# Minibinder design against a bacterial VRR-NUC domain-containing protein

Target sequence: MTQEAFFHDWLVSHLQVRLARDYKEIKANIGEDRKHEFNKHYPDLILANQGMVLAIMEVETEESTTAEQAGRWKELAGLGAKLILMVPNHTRPKVMDLVLQAGLAGKVGVGSYEITIKM

Starting binder sequence: NRETIISVRLDLENYRIELEFVFYEKDGKLYLRIIETIEDKNGNVTRRVLKEAFLGDAEEFDLSDMLKAAPKANAVQ

In silico complex, binder last:
């Protein structure tokens, strides 16, 4: 497991816990076990209330914020639930450019994260 | 008594959430405190402890492996 994959999965698991305030039914696809399908895809998080999927969330890393990955965002945005991207804070300008190029402006939510370690 | 803090800041459309995972040692034992800070769009800030947990004897826990997996974390001294 790469360092980046470990942080991705760690962040997905903690988002699952934190988002429970807004969504009562949350499913997470962590690691290589793709347990939870939404419309033939396996988003990092499937966010639902009362049996209805309201949003799906993808956690990106610096390495995955690419034009190729934006193709995946376009597919995910078309599945009938709101797509929310969680990206490293310093990549927000690049992500906004990729979102625009994919025709997704105004159609996806973009949140960001920053990880700080104090020792 | 050392502390290691992993902070995750989440910026969402209507509010900002900061999660602090505080790993601290006290009397040879390792603990975790999770602190949530929420700032809404009006600038109102709430801060609360979401969880406190005992993780075990400090000598049996190795944070260094977890820290090696933090490729873009900013170290603050």
């Amino acid at each position: 497991m790469t360092q980046e994959a470990f942080f991705h999965d760690w962040l997905v698991s903690h988002l699952q816990v934190r988002l429970a305030r807004d969504y009562k039914e949350i499913k997470a696809n962590i690691g290589e076990d793709r347990k939870h399908e939404f419309n033939k895809h396996y988003p990092d998080l499937i966010l639902a209330n009362q049996g209805m999927v309201l949003a799906i969330m993808e956690v990106e890393t610096e390495e995955s914020t690419t034009a190729e990955q934006a193709g995946r965002w376009k597919e995910l945005a078309g599945l009938g639930a709101k797509l929310i991207l969680m990206v490293p804070n310093h990549t927000r300008p690049k992500v906004m450019d990729l979102v625009l190029q994919a025709g997704l402006a105004g159609k996806v939510g973009v949140g960001s994260y920053e990880i700080t370690i104090k020792m | 008594n050392r502390e290691t803090i992993i902070s995750v800041r989440l910026d969402l459309e209507n509010y900002r959430i900061e999660l602090e995972f505080v790993f601290y040692e006290k009397d040879g034992k390792l603990y975790l405190r999770i602190i949530e800070t929420i700032e809404d769009k009006n600038g109102n800030v709430t801060r609360r402890v979401l969880k406190e947990a005992f993780l075990g004897d400090a000598e049996e826990f190795d944070l260094s492996d977890m820290l090696k997996a933090a490729p873009k974390a900013n170290a603050v001294q």

All structures and effects on binding described here are computed, not measured by experiment.

## 1. Binder positions 5 and 70

Bottom line on I to V at position 5 with A to Y at position 70: predicted binding is essentially unaffected. Binder residue 5, in the first strand, keeps its backbone hydrogen bond with target K118, which needs no particular side chain. In the binder's helix, A70 only grazes target F7 and I117, and the much larger tyrosine adds just a light touch on target Q3. The starting design remains the template.

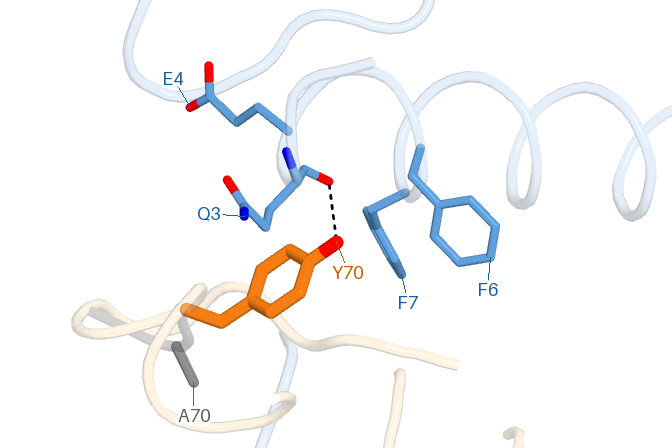
A to Y at position 70 near target Q3, E4, F6 and F7, with the old binder laid onto the new pose, the old side chain gray, the new one orange and target residues blue. The close-ups each come from a single predicted structure, whose polar contacts are dashed; the text goes by what most predictions agree on, which may be fewer bonds.

## 2. Binder positions 7 and 71

With S to T at position 7 and P to A at position 71, the complex is predicted to be far tighter than with the template. Binder residue 7 keeps its backbone bond to target T116. The pose shifts: where P71 lay against target Q3 and F7, A71 meets F6 and W10. Binder I6 gains target I117 and binder V8 gains target I115, while binder L67 leaves target I117 and M119.

Threonine suits a strand, and removing proline may let the helix settle against the aromatic rings, but the two effects cannot be separated. Both mutations enter the template.

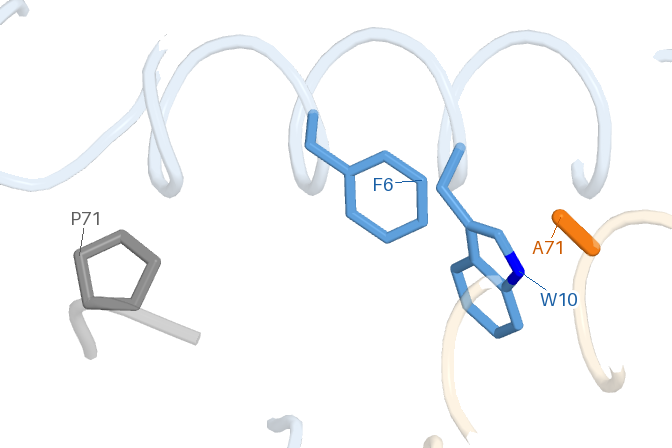
P to A at position 71 with target F6 and W10, the old binder laid onto the new pose.

## 3. Binder positions 4 and 77

Where T to Y at position 4 and Q to F at position 77 are made, predicted affinity falls sharply. Binder Y4 rests against target M119, as the threonine did. At the binder's C-terminus, Q77 touched target V17, but the phenylalanine finds no stable partner, and binder I6 also loses target I117. Neither ring gains a new neighbor to offset these losses. The template stands.

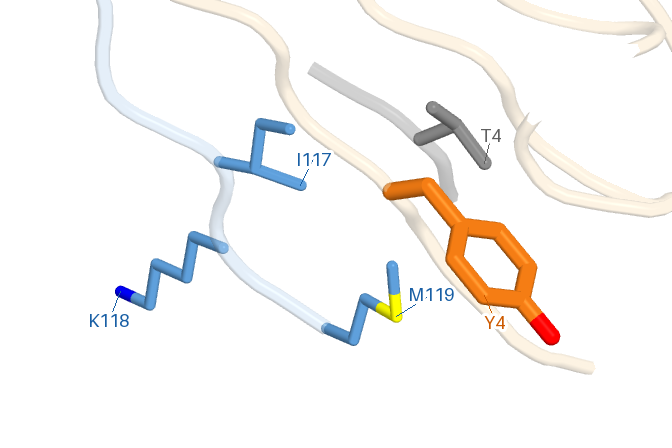
T to Y at position 4 beside target I117, K118 and M119.

## 4. Binder positions 6 and 10

In the computational screen, I to F at position 6 with L to V at position 10 is predicted to weaken binding. Binder F6 keeps target I117 and adds F7. However, binder L10 reached target H14, L15 and Y113, and the shorter valine retains only Y113. The salt bridge from binder E13 to target K82 also disappears. Lost reach at position 10 is a plausible cause, though the phenylalanine may contribute. Neither mutation is kept.

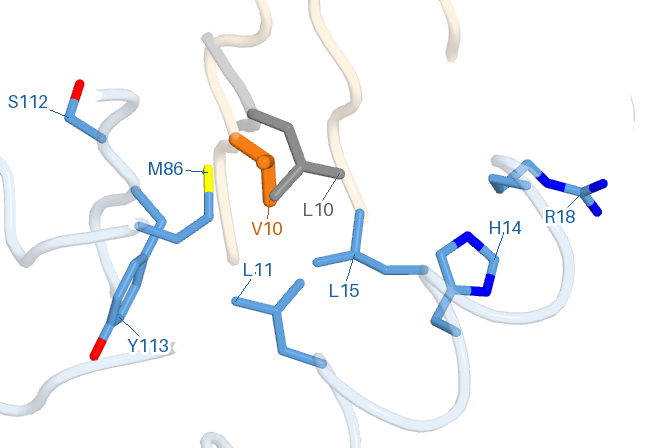
L to V at position 10 among target L11, H14, L15, R18, M86, S112 and Y113.

## 5. Binder positions 9 and 67

Predicted binding verdict, R to V at position 9 and L to H at position 67 in the binder: much worse. Valine preserves the backbone bond to target E114 but cannot form the arginine's salt bridge with it. Binder H67 still meets target F6 and F7, now offering those greasy rings a more polar partner. Binder D11 also loses a hydrogen bond to target S112. Either mutation could account for the drop, and the template is unchanged.

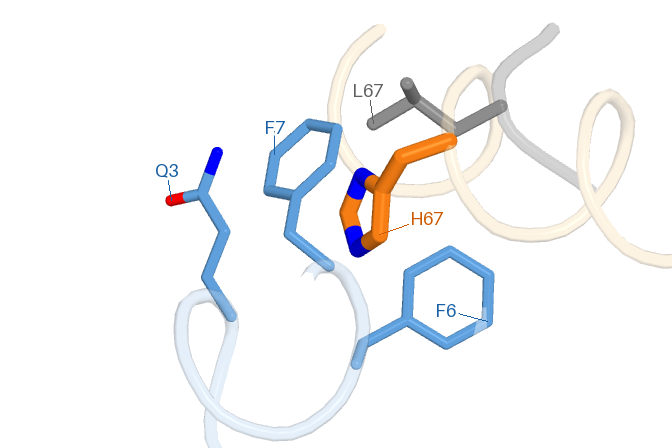
L to H at position 67 near target Q3, F6 and F7.

## 6. Binder positions 3 and 4

Bottom line on E to Q at position 3 with T to E at position 4: far poorer predicted binding. Binder E3 only skimmed target K118 and M119, and glutamine skims K118 alone. Binder E4 remains against target M119. These small contact changes do not explain so large a loss. Removing a negative charge near the lysine, or a strand-favoring threonine, might matter. Both mutations are dropped.

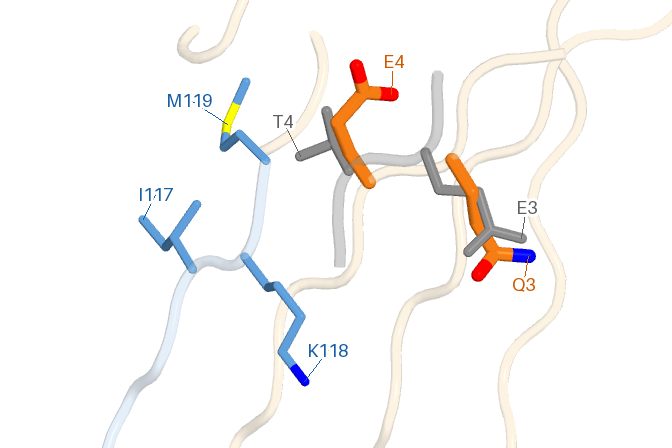
T to E at position 4 and E to Q at position 3, with target I117, K118 and M119.

## 7. Binder positions 13 and 17

The variant bearing E to Q at position 13 and I to F at position 17 is predicted to form a looser complex than the template. Binder E13, in a loop, paired with target K82, whereas neutral glutamine makes no lasting contact. In the second strand, binder F17 lies against target R18 as isoleucine did. Binder I6 and V8 also lose target I117 and I115, respectively, so the missing salt bridge may be only part of the cost. The template stays.

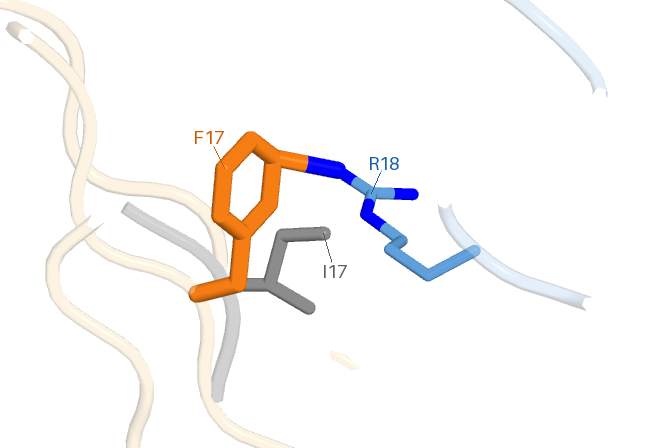
I to F at position 17 next to target R18.

## 8. Binder positions 67 and 70

Where L to A at position 67 and A to P at position 70 are made, modelled affinity drops steeply. Binder L67 covered target F6 and F7, while alanine merely brushes I117. Binder P70 gains contact with target F7 and W10, but binder A71 loses W10 and binder L63 loses target I117. The pair probably both strips away hydrophobic surface and distorts the helix, since proline lacks a backbone hydrogen-bond donor. Neither goes forward.

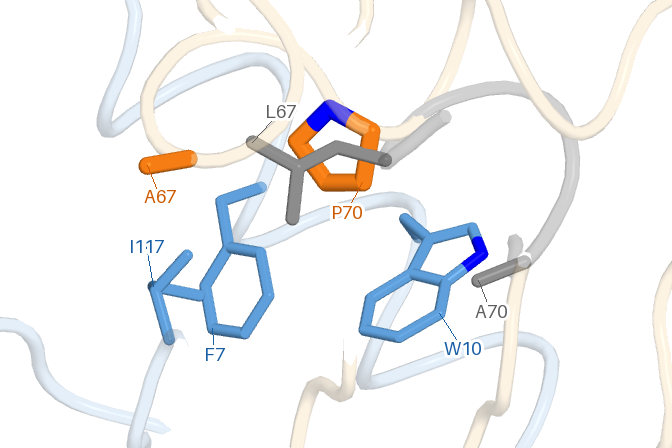
L to A at position 67 and A to P at position 70 with target F7, W10 and I117, the old binder laid onto the new pose.

## 9. Binder positions 4 and 6

In the screen, T to K at position 4 with I to F at position 6 is predicted to weaken binding greatly. Binder K4 still touches target M119, and binder F6 spreads from target I117 to F7, W10 and I115. Binder L10 trades target Y113 for R18. The contacts give no clear reason for the loss, and touching more residues need not mean fitting better. Every variant so far that replaces binder T4 has fared much worse, though always with a second mutation. The template holds.

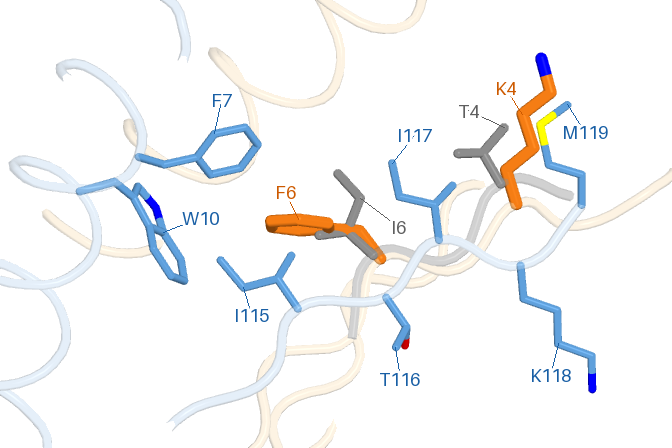
I to F at position 6 and T to K at position 4, with target F7, W10, I115, T116, I117, K118 and M119.

## 10. Binder positions 5 and 77

Predicted binding verdict, I to T at position 5 and Q to V at position 77: steady. Binder T5 keeps the backbone bond with target K118, as valine did in variant 1. Binder V77 gives up target V17 for a faint contact with R18. This suggests that the V17 contact is dispensable and that position 5 accepts several beta-branched side chains. The template is retained.

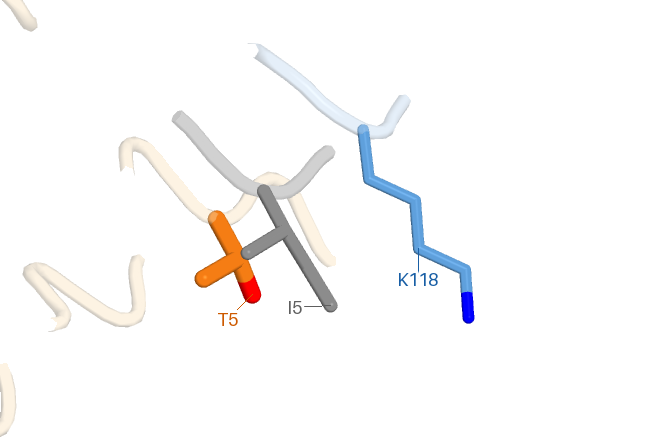
I to T at position 5 beside target K118.

## 11. Binder positions 12 and 68

Bottom line on L to E at position 12 with K to Y at position 68: much poorer predicted binding. Binder L12 nestled against target M86, but glutamate only grazes target L19, M86 and G111, and neighboring binder D11 loses a hydrogen bond to target S112. Binder residue 68 hardly reaches target F6 in either form. A charge on a hydrophobic patch is the likelier culprit, though it is not tested alone. Both mutations are discarded.

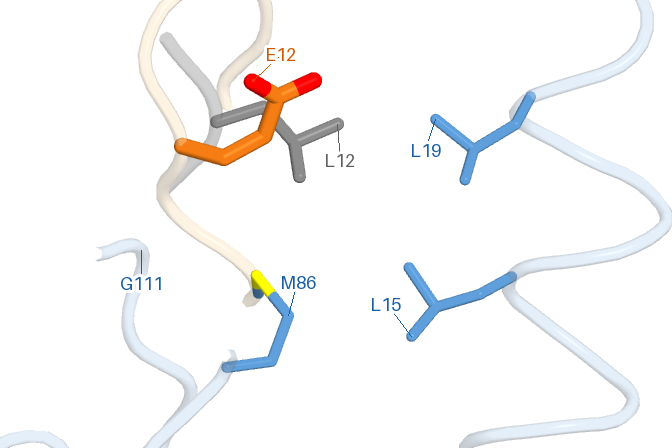
L to E at position 12 among target L15, L19, M86 and G111.

## 12. Binder position 19

With L to N at position 19, the complex is predicted to be tighter than with the template. The binder's leucine, in the second strand, simply leaned on target H14. Asparagine keeps that contact and adds a hydrogen bond, which an amide can make with a histidine ring and a hydrocarbon cannot. Binder V8 and F21 also come into contact with H14, while binder L10 moves from target Y113 to R18.

This single mutation earns the credit, probably by giving H14 a polar partner. N19 joins the template.

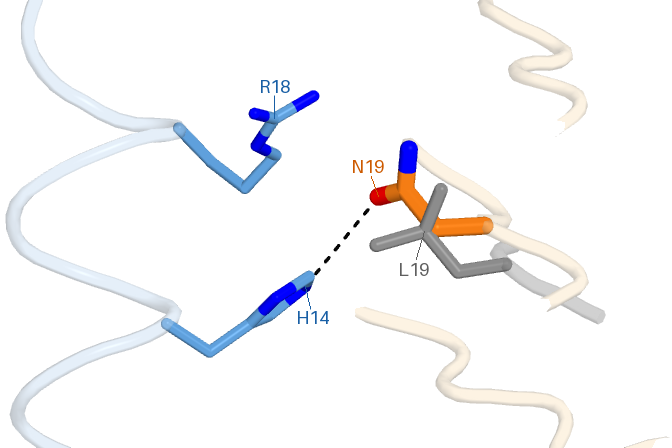
L to N at position 19 with target H14 and R18.

## 13. Binder positions 6 and 70

Where I to R at position 6 and A to V at position 70 are made, predicted affinity declines sharply. Binder R6 still contacts target I117 but brings a charge to a nonpolar site. Binder V70 presses on target W10, which alanine only brushed, although valine is less suited to a helix. Binder V8 loses target H14 and binder L63 loses I117, suggesting a disturbed hydrophobic cluster. The template is left as it is.

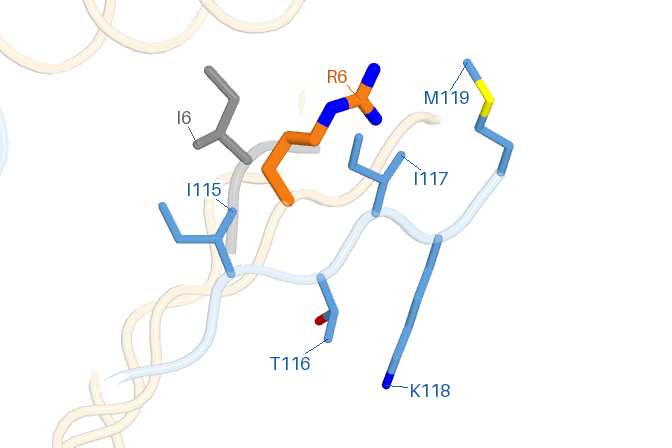
I to R at position 6 along target I115, T116, I117, K118 and M119.

## 14. Binder position 70

In the screen, A to G at position 70 is predicted to leave binding about the same. Removing the methyl group ends a marginal contact with target W10, while binder N74 picks up target V17. Together with the tolerated tyrosine in variant 1, this suggests that the side chain at 70 contributes little. The template keeps alanine.

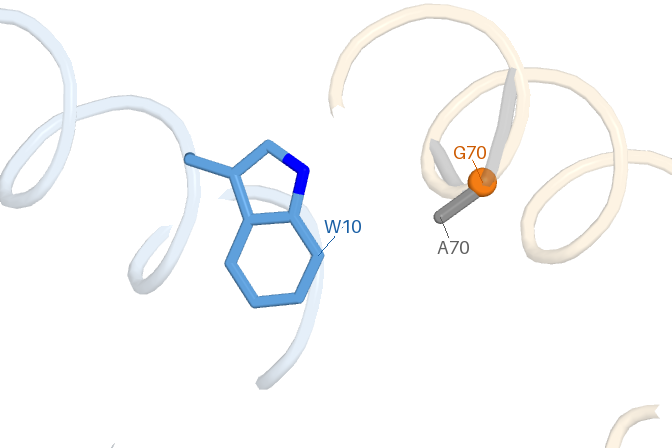
A to G at position 70 near target W10.

## 15. Binder positions 5 and 12

Predicted binding verdict, I to F at position 5 and L to H at position 12: worse. Binder F5 maintains the backbone bond to target K118. Binder L12 sat against target L19 and M86, and histidine abandons both for target I84. A new salt bridge from binder E36 to target R21 does not make up the difference. As in variant 11, a polar residue at 12 appears to fit poorly, though the phenylalanine may share responsibility. Neither is adopted.

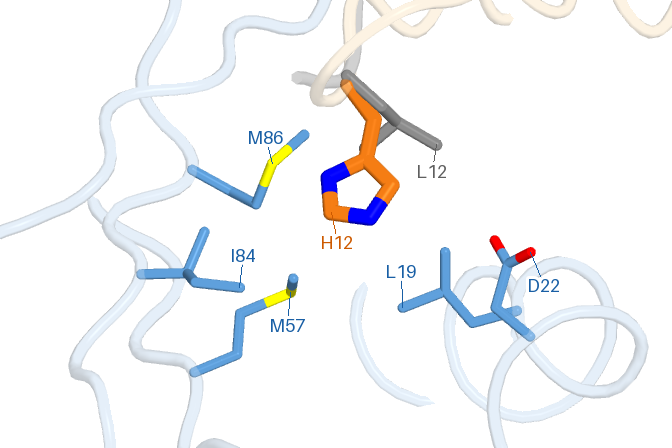
L to H at position 12 among target L19, D22, M57, I84 and M86.

## 16. Binder positions 8 and 74

Bottom line on V to I at position 8 with N to S at position 74: improved predicted binding. Binder I8 keeps target W10 and H14 but lets go of I115. In the helix, binder N74 hydrogen-bonded to target H14 and R18, and the smaller serine retains the bond to H14. Binder I6 and A70 now sit against target W10, and binder A71 gains target F6.

A slightly larger strand residue and a smaller helix residue may let both elements close around W10, but their contributions are not separable. Both enter the template.

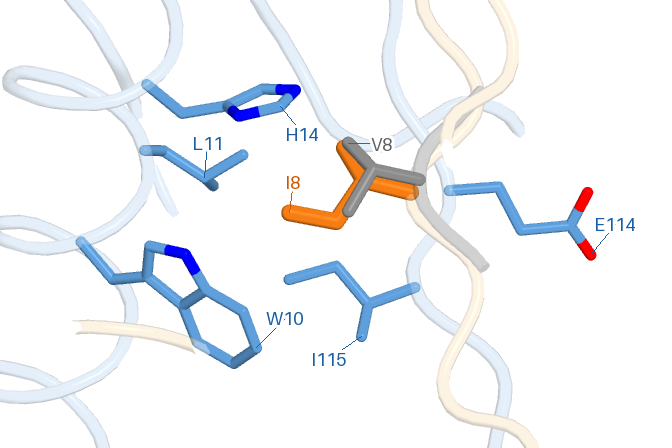
V to I at position 8 with target W10, L11, H14, E114 and I115.

## 17. Binder positions 8 and 71

The variant bearing I to H at position 8 and A to F at position 71 is expected to form a looser complex than the template. Binder H8 adds target L11 and I115 to W10 and H14, and binder F71 adds target D9 and S13 to F6 and W10. Yet the hydrogen bond from binder S74 to target H14 is lost. The bulkier rings may push the helix out of place, and histidine brings polarity into a largely hydrophobic site. The template is unchanged.

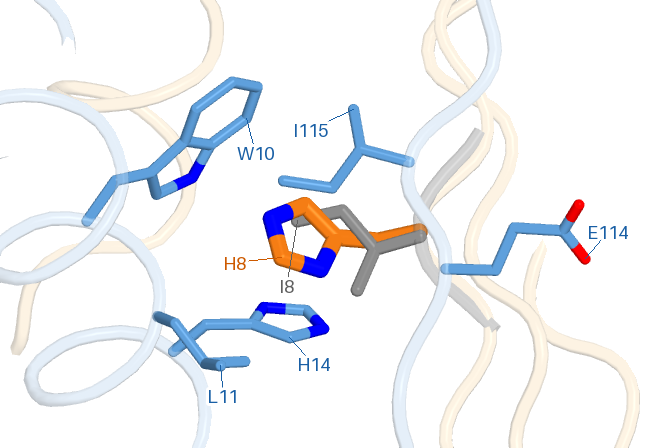
I to H at position 8 with target W10, L11, H14, E114 and I115.

## 18. Binder positions 9 and 38

Where R to K at position 9 and I to Q at position 38 are made, predicted affinity is preserved. Binder K9 keeps the backbone bond to target E114 but loses the arginine's salt bridge to it and its hydrogen bond to target T116. In the third strand, binder Q38 hydrogen-bonds to target R21, which isoleucine scarcely reached. The gain may offset the losses, or these polar contacts may all be minor. Neither mutation is carried forward.

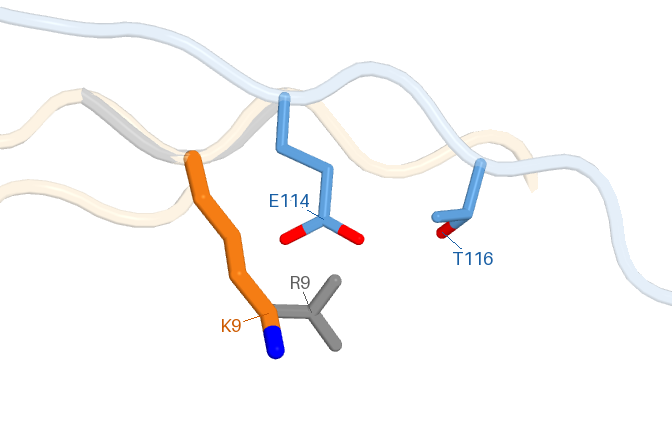
R to K at position 9 with target E114 and T116.

## The best design and what the target favors

Variant 16 is the best overall, with a confidently modelled interface and far better predicted binding than the start. It carries T7, I8, N19, A71 and S74.

Final binder sequence: NRETIITIRLDLENYRIENEFVFYEKDGKLYLRIIETIEDKNGNVTRRVLKEAFLGDAEEFDLSDMLKAAAKASAVQ

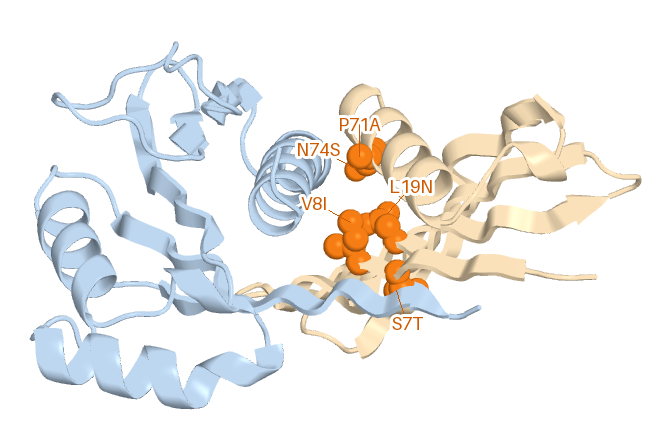
The whole final complex, with the target pale blue, the binder pale orange and side chains that differ from the start as orange spheres.

The predictions favor a binder strand that pairs with the target's C-terminal strand, with binder residues 5, 7, 9 and 11 making backbone bonds to target K118, T116, E114 and S112. The residues between them work best as aliphatic side chains: binder I6 against target W10 and I117, I8 against W10 and H14, L10 against L15 and R18, and L12 against M86. Threonine is the safest choice at binder position 4, beside target M119.

In the binder's helix, the models favor leucine at 63 for target I117 and M119, leucine at 67 for target F6, F7 and W10, and a small alanine at 71. Target H14 is best served by compact hydrogen-bonding partners, binder N19 and S74, with N19 the only gain traced to a single mutation. Binder E13 supplies a salt bridge to target K82, and position 9 does well with a positive residue near target E114. Binder positions 5, 70 and 77 allow some variation.

The predictions argue against charged or polar residues at binder positions 6, 8, 12 and 67, shortening L10 or L67, rings at 6 or 71, and proline at 70 or 71. Each of these cautions rests on paired mutations, so they are inferences about what to avoid.